Interviewer: What surface of the target does this binder cover?

Designer: Mostly the faces of packed helices, plus a few loop residues. It mixes greasy and aromatic side chains with charged ones. The binder is an antibody Fv, numbered sequentially along each chain, and the target is a DUF357 domain-containing protein from an archaeon.

Interviewer: The target's sequence is: MRDHIAQQDVERWLAKLEPLISRIEVQDSKGEAFLTNIKAYVADSRYFLSKGDLVRAFEAMIWAWSLWETCAELGLLALRA
The starting binder, heavy then light chain, is: VH: EVQLVESGAEVVKPGASVKMSCKASGYTLTNYEMHWIKQTPGQGLEWIGAILPDVDKASYTQKFKVKATLTSDKSSSTAYMQLSSLTSEDSAVYFCARSSESGPFAWAYWGQGTSVTVSS VL: DIVMTQSPASLTVSLGQRATISCRASKSLGNDIFPTLHWYQQRPGQPPKLLIYLASFLQSGVPARFNGSGSGTDFTLNIHPVEEEDAATYYCQHNYKKPKTFGSGTKLEIK

Computed backbone of the complex, before any changes:
Amino acid sequence: MRDHIAQQDVERWLAKLEPLISRIEVQDSKGEAFLTNIKAYVADSRYFLSKGDLVRAFEAMIWAWSLWETCAELGLLALRA
Amino acid sequence: EVQLVESGAEVVKPGASVKMSCKASGYTLTNYEMHWIKQTPGQGLEWIGAILPDVDKASYTQKFKVKATLTSDKSSSTAYMQLSSLTSEDSAVYFCARSSESGPFAWAYWGQGTSVTVSS
Amino acid sequence: DIVMTQSPASLTVSLGQRATISCRASKSLGNDIFPTLHWYQQRPGQPPKLLIYLASFLQSGVPARFNGSGSGTDFTLNIHPVEEEDAATYYCQHNYKKPKTFGSGTKLEIK
Repeated sequence: MRDHIAQQDVERWLAKLEPLISRIEVQDSKGEAFLTNIKAYVADSRYFLSKGDLVRAFEAMIWAWSLWETCAELGLLALRA
Repeated sequence: EVQLVESGAEVVKPGASVKMSCKASGYTLTNYEMHWIKQTPGQGLEWIGAILPDVDKASYTQKFKVKATLTSDKSSSTAYMQLSSLTSEDSAVYFCARSSESGPFAWAYWGQGTSVTVSS
Repeated sequence: DIVMTQSPASLTVSLGQRATISCRASKSLGNDIFPTLHWYQQRPGQPPKLLIYLASFLQSGVPARFNGSGSGTDFTLNIHPVEEEDAATYYCQHNYKKPKTFGSGTKLEIK
């Protein structure tokens, strides 16, 4: 297993993502479930980070970012101005 | 085990349309985007676009926005790409691809490719 | 569009030596820590195979002799030691913004 993931790296990514969560608005009703999933992945990332499980923390963070970006590209979610 | 199986080779005339398929197994089609990539023999790769089957929405590289149409059929676990108004520049191998389970950034699963030859 | 420039276009490396392949993006690929830059291997007659994702993470099942590095606009794939099965074309690809683009490829031959 690759282990060049540092706690600081996961924390830096989460610090960029977490403030965005409160600004996300649903643009299409199908986006509601995705927003719920994005929030769950962020919570999971923090949980695994607190337990020192950097691999799981990293994977959860990556999925949260990816769902956000996909949903934004497809017009399911957007940031409030 | 995740598998993507594409439809067979096509030889078509200029001006025609072709619709190719990518049958997915080993996962639920609606959980991931399906990407489509063009490869011209002896040259690089071009991303055509992607469809998210869960919401039946697609996005495209501008070059392919009129040329390609991406659709999916959840009941048969199959994604489709239609290419219209074919010219010799459309002769290529076309791949479908899906991301890894670790994130949507890179494509870990690829179909075997569908060869399209446009000849007069 | 972000243009991905690969060098060299081809190289020949002796068995057991090091192959070094460069990829340069026309714009920074965003994240300083985890650039959305990926490396694929394509053997003749096969689809591309993912080797490295997010510049430096090794895909499951890929040998540790493959190593990716870089950030910003400059990225490198190293193969050491090179083995016979590594004869293939290598592509970099970014997934930062649409359209997702690939480098032009680097053909590796083994001597």
How solid is the evidence?

Designer: Structures and outcomes alike are computed from predicted interfaces; nothing here has been measured. In the starting model, H:Y32 and H:P104 lean on the target's W63, H:L52 and H:V55 reach its F34, and L:F34 and L:F57 meet its F58.

Interviewer: Start in CDR-L2 with L:F57->L. Is it predicted to be a gain-of-affinity mutation?

Designer: No, predicted affinity is about the same, so the starting design remains the working design. F57 touches the target's R2, I5 and F58; L57 keeps only F58. A greasy side chain against F58 may be enough here.

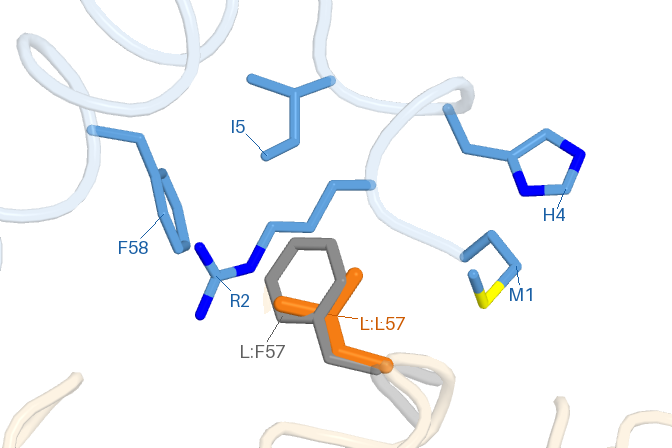
L:F57->L near the target's R2, I5 and F58, with the old side chain gray, the new one orange and the target blue. Dashes in these pictures mark polar contacts in a single prediction; the discussion ignores those that don't recur across predictions.

Interviewer: In CDR-H3, would the H:G103->P candidate be expected to bind better or worse than the working design?

Designer: Far better, by prediction, and it becomes the working design. G103 makes only slight contact with the target's I62 and W63. P103 sits firmly against I62, and neighboring H:P104 now reaches I62 too. Proline's greasy ring probably suits this patch better than bare glycine.

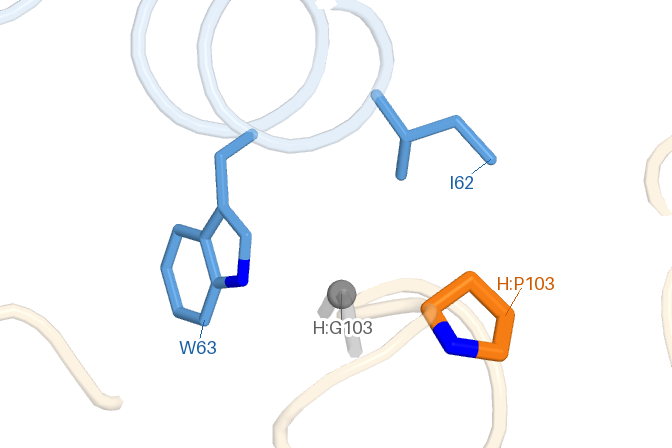
H:G103->P beside the target's I62 and W63.

Interviewer: Next, four together: H:S100->N/H:P104->F/L:I33->V/L:S56->W. Is predicted binding stronger or weaker?

Designer: Much weaker, so the working design stands. Before, P104 covers the target's I62, W63 and S66, I33 touches W13, and S100 and S56 make light contacts. The model can't place the new complex reliably, so the contacts can't say which mutation is at fault.

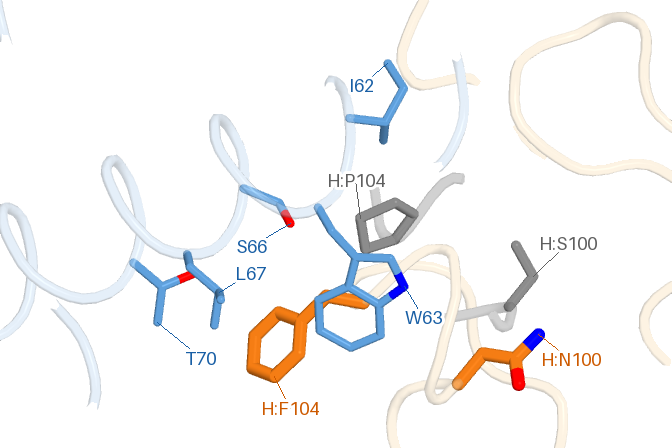
H:P104->F and H:S100->N near the target's I62, W63 and S66.

Interviewer: How would you describe the predicted impact of H:S102->G, also in CDR-H3?

Designer: Negative, most likely, and it isn't adopted. S102 rests against the target's E59, while G102 only grazes I62. L:F57 also loses its touch on I5. Glycine has no side chain to hold E59, which may explain the drop in this context.

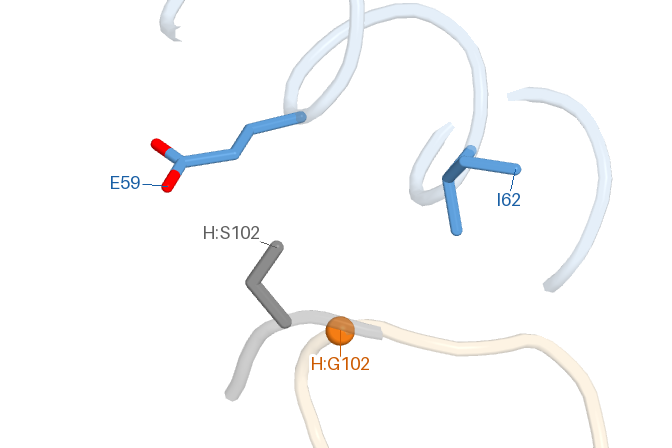
H:S102->G near the target's E59 and I62.

Interviewer: What consequence does H:Y32->G/H:L52->V/H:V55->L/L:D32->Y have for predicted binding?

Designer: It becomes far weaker, and the working design is kept. Y32 lies on the target's W63, L52 on F34 and L74, and V55 on K30, F34 and L76, while L:D32 forms a salt bridge with K16. No reliable pose emerges for the candidate. Removing an aromatic ring and a negative charge could both hurt, but the shares can't be separated.

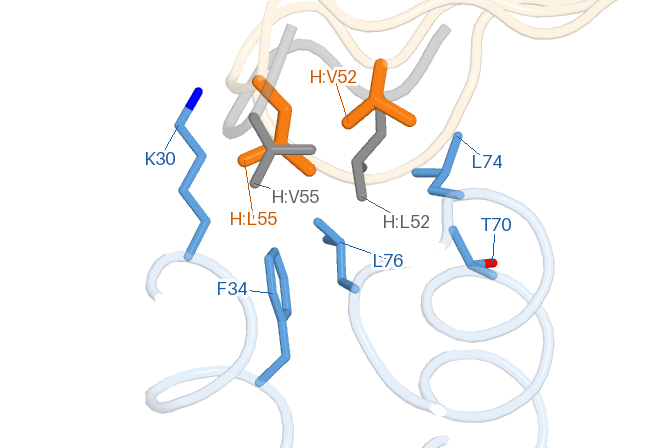
H:V55->L and H:L52->V around the target's K30, F34, L74 and L76.

Interviewer: Is H:K57->L in CDR-H2 a predicted gain of affinity?

Designer: No, it reduces predicted affinity, so K57 stays. Both side chains lie along the target's L74 and L76, so the listed contacts don't explain the loss. Losing lysine's positive charge may matter.

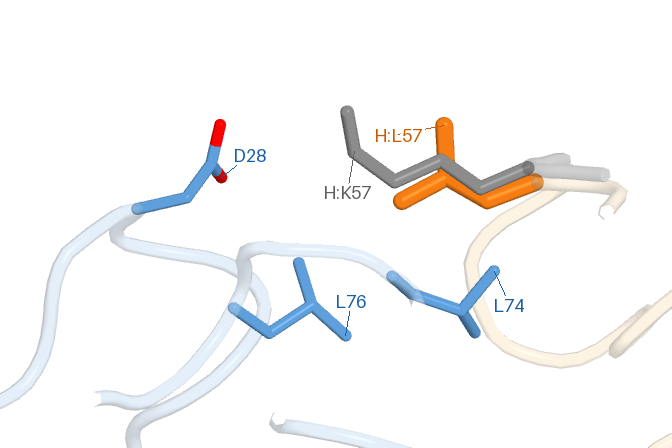
H:K57->L near the target's D28, L74 and L76.

Interviewer: Would H:Y32->I/H:S100->T/L:F57->R be expected to bind better or worse than the working design?

Designer: Worse, by prediction, and none of the three is carried forward. I32 still meets the target's W63, but without an aromatic ring. T100 loses S100's faint touch on W63. R57 gives up R2, keeps I5 and gains F58, and L:N31 gains W13. Placing arginine near the target's own R2 may be unfavorable, though the three effects remain tangled.

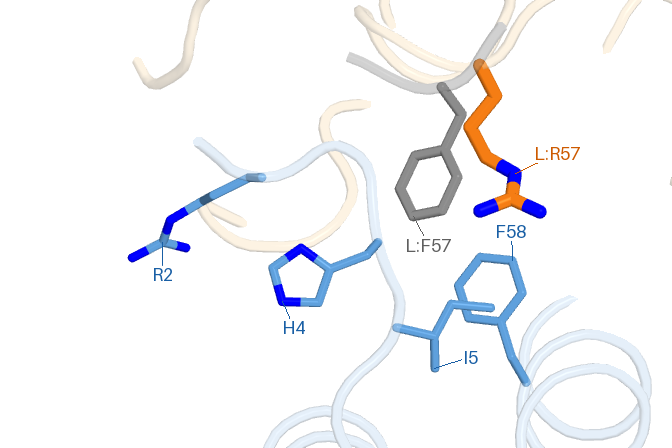
L:F57->R near the target's R2, I5 and F58.

Interviewer: Now H:P104->N alone. Stronger or weaker predicted binding?

Designer: Much weaker, and P104 remains. It covers the target's I62, W63 and S66, and the model finds no dependable pose with N104. Polar asparagine probably gives up greasy contact that this version of the loop needs.

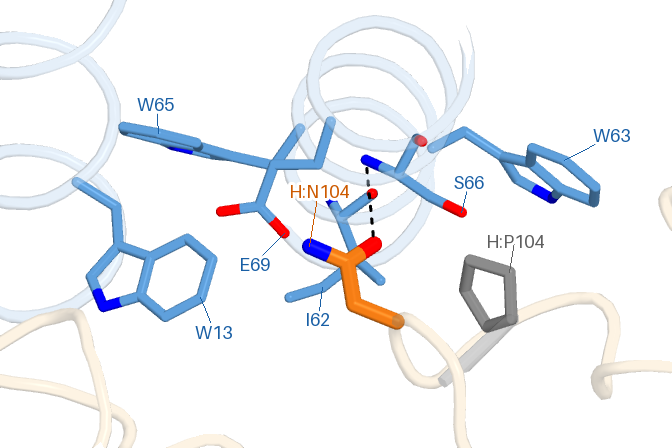
H:P104->N near the target's I62, W63 and S66.

Interviewer: What is the likely impact of H:E33->L/L:D32->E/L:F57->N?

Designer: Strongly negative, as modelled, so the working design is unchanged. E33 touches the target's T70 but sits near the like-charged E73, L:D32 pairs with K16, and F57 meets R2 and I5. The new pose is unreliable. Polar N57 is a plausible weak point, but nothing isolates it.

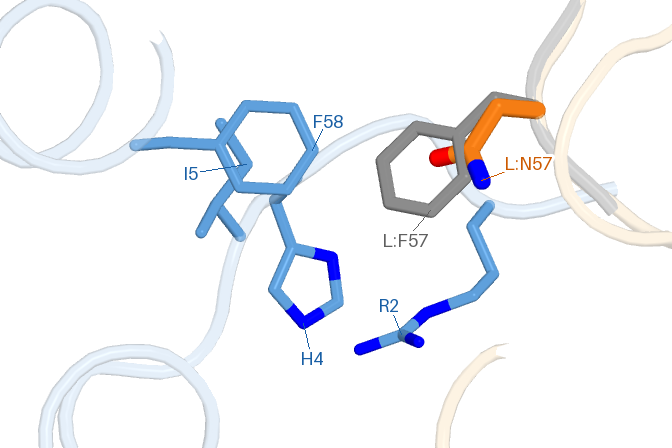
L:F57->N, laid onto the earlier design's pose, near the target's R2, I5 and F58.

Interviewer: What would H:D54->R/H:E101->L/H:S102->G/H:P104->N do to predicted binding?

Designer: Make it far stronger, and all four mutations join the working design. R54 rests on the target's F34, which D54 only brushed. E101 made a backbone hydrogen bond to W63; L101 instead covers E59, I62 and W63. G102 gives up E59 for light touches on W63 and S66. N104 trades its predecessor's packing for a backbone hydrogen bond to S66. P103 spreads onto W63, S66 and L67, though H:F105 leaves S66. Greasy L101 may compensate for losing P104, since S102->G and P104->N each looked harmful alone.

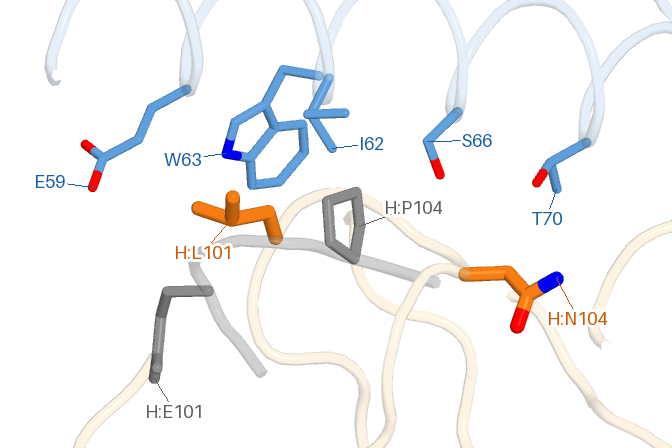
H:E101->L and H:P104->N near the target's E59, I62, W63 and S66.

Interviewer: From there, is H:L101->F/H:F105->M/L:F34->P a predicted gain of affinity?

Designer: No, predicted affinity falls sharply, and the three are dropped. F101 keeps the target's I62 and W63 but loses E59, and M105 still meets I62. P34 keeps W13 and F58, swapping D9 for I62. L:F57 gains F58, while L:I33 loses W13 and L:Y53 loses F58. So much contact survives that the size of the drop is unexplained.

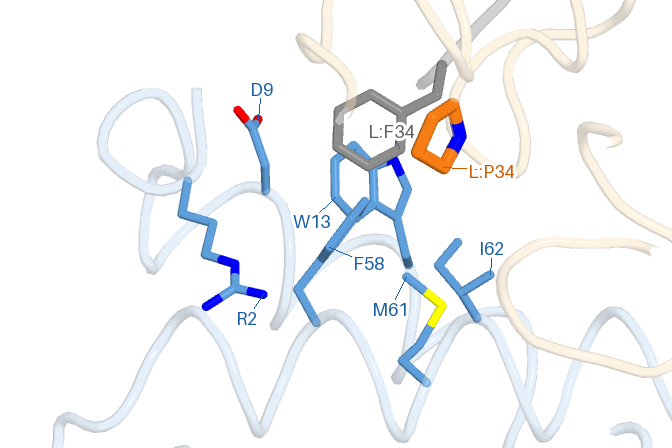
L:F34->P near the target's D9, W13, F58 and I62.

Interviewer: Would H:L101->A/H:G102->D/L:D32->G/L:L58->K be expected to bind better or worse?

Designer: Far worse, by prediction, and the working design holds. A101 only grazes the target's W63. D102 gains a salt bridge with R2, and H:K57 gains one with D28. L:G32 replaces the salt bridge to K16 with a backbone hydrogen bond, and K58 loses M1. H:F105 gains S66 and L:F34 gains I62, but P103 loses L67 and T70, and N104 loses its bond to S66. Alanine is probably too small to fill leucine's place, though other changes may contribute.

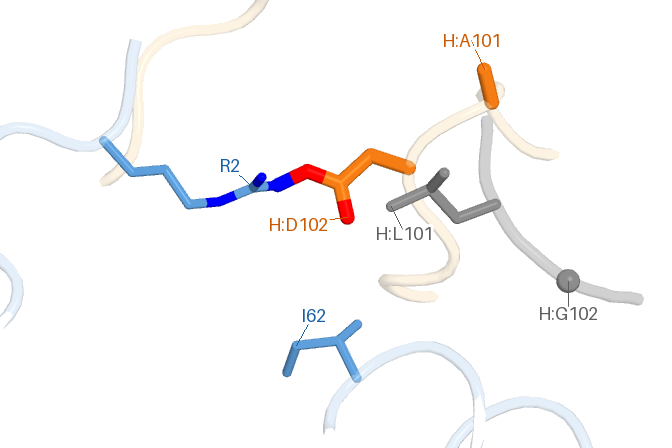
H:L101->A and H:G102->D near the target's R2 and I62, with the old binder laid onto the new pose.

Interviewer: Stronger or weaker predicted binding for H:K57->V/H:N104->P/L:G30->T/L:I33->V?

Designer: Much weaker, and none is adopted. V57 keeps the target's L74 but loses L76. P104 touches S66 without the backbone hydrogen bond, and position 30 has no steady contact either way. V33 exchanges R12 for W65. L:N31 gains a hydrogen bond to E69, L:D32 a backbone one to K16, and H:F105 touches S66. Against that, L101 loses E59, and L:Y53 and L:L54 lose F58. That thinner cover may contribute, but no single mutation can be blamed.

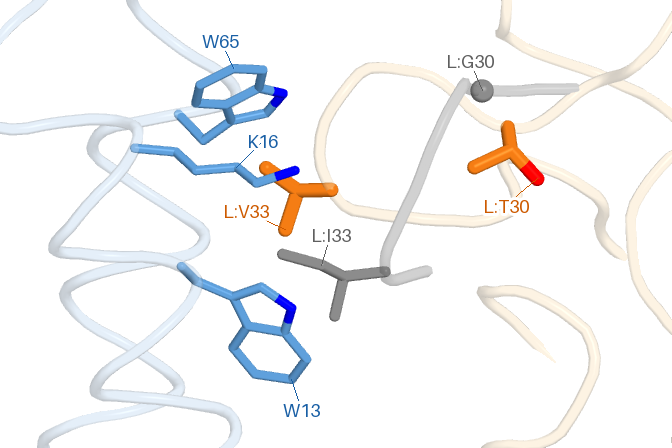
L:I33->V and L:G30->T near the target's W13, K16 and W65, with the old binder laid onto the new pose.

Interviewer: How would you describe the predicted impact of L:D32->E in CDR-L1?

Designer: Negligible, most likely, so D32 stays. It forms a salt bridge with the target's K16, while E32 has no steady contact. The same charge on a longer side chain loses the modelled bridge at little cost, so that bridge may contribute little.

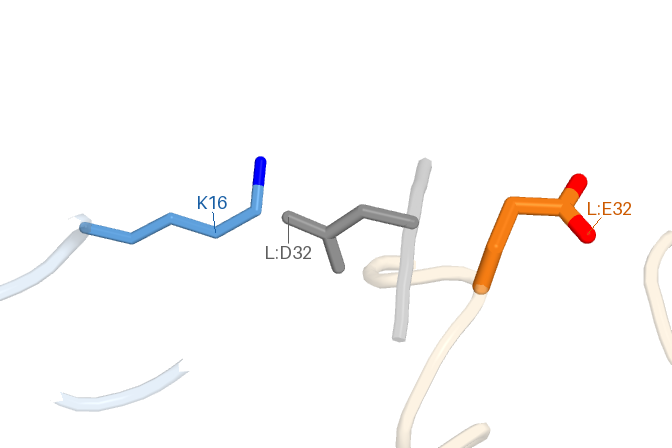
L:D32->E near the target's K16.

Interviewer: What consequence does H:L29->F/L:F34->Y/L:K100->R have for predicted binding?

Designer: It becomes stronger, a plain gain, and all three mutations enter the working design. Y34 keeps the target's D9, W13 and F58 and adds M61. R100 preserves the salt bridge with E73, and position 29 touches nothing steadily before or after. L:I33 swaps W13 for D9, and L:F57 gains F58. Tyrosine's aromatic ring with added polarity may suit this mixed pocket, but the three aren't separated.

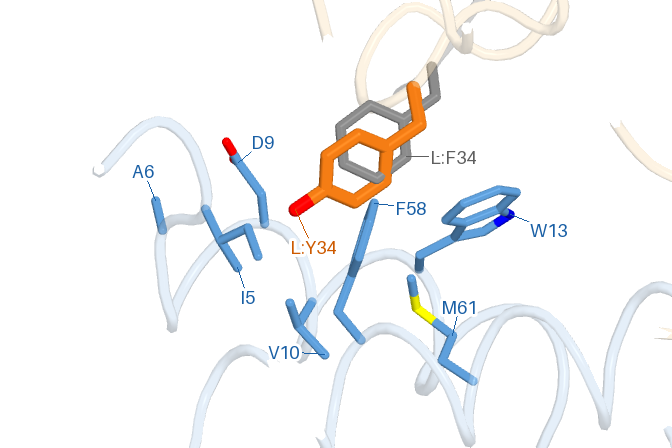
L:F34->Y near the target's D9, W13, F58 and M61.

Interviewer: And H:R54->I/H:K57->L/H:G102->Y: a predicted gain of affinity?

Designer: No, a large predicted loss, and the working design stays put. I54 only skims the target's F34, and L57 keeps L74 and L76. Y102 gains I62 and W63, but L101 loses E59 and I62, and H:L52 loses F34. H:V55 adds a backbone hydrogen bond to K30. Bulky Y102 may crowd L101, though K57->L was already unfavorable alone.

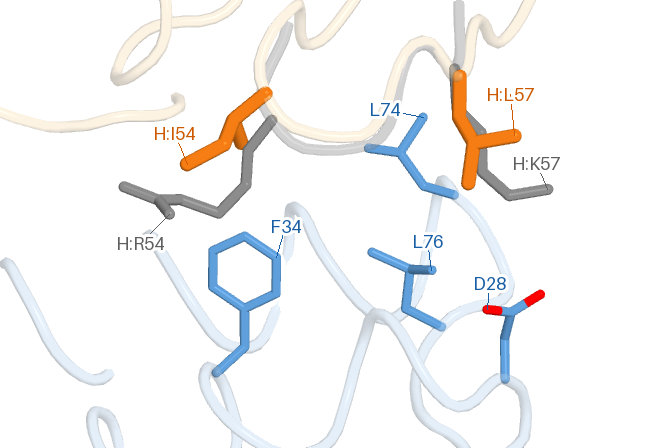
H:K57->L and H:R54->I near the target's F34, L74 and L76.

Interviewer: Which candidate is best overall?

Designer: The one that added H:L29->F/L:F34->Y/L:K100->R to the earlier gains. It is predicted to bind far better than the start, with a confidently modelled interface.

Interviewer: Its sequence is: VH: EVQLVESGAEVVKPGASVKMSCKASGYTFTNYEMHWIKQTPGQGLEWIGAILPRVDKASYTQKFKVKATLTSDKSSSTAYMQLSSLTSEDSAVYFCARSSLGPNFAWAYWGQGTSVTVSS VL: DIVMTQSPASLTVSLGQRATISCRASKSLGNDIYPTLHWYQQRPGQPPKLLIYLASFLQSGVPARFNGSGSGTDFTLNIHPVEEEDAATYYCQHNYKKPRTFGSGTKLEIK

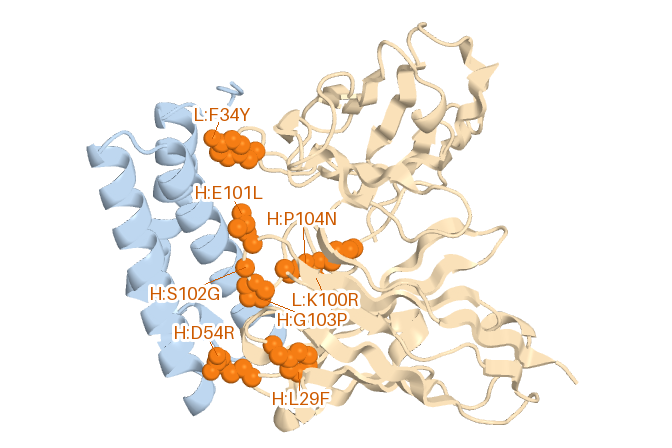
The whole final complex, target pale blue and binder pale orange, with side chains that differ from the start as orange spheres.

Interviewer: What does this target want from a binder?

Designer: The predictions favor a greasy CDR-H3 against the target's I62 and W63. P103 has the clearest support, because it was tested alone. L101 looks valuable, with phenylalanine and alanine both appearing only in losing combinations. Position 104 depends on context: proline suits the earlier loop, asparagine the later one.

In CDR-H2, keep K57 over L74 and L76; leucine there is unfavorable even alone. R54 beside F34 is favored, less certainly. H:Y32 on W63 seems best left aromatic.

On the light chain, an aromatic at 34 suits the pocket around W13 and F58. Position 57 wants a greasy side chain, leucine included; arginine and asparagine appear only in weaker combinations. A positive charge at 100 can pair with E73. At 32, aspartate and glutamate look interchangeable.

Avoid shrinking L101, placing bulk at H:102, or judging a CDR-H3 mutation apart from its neighbors.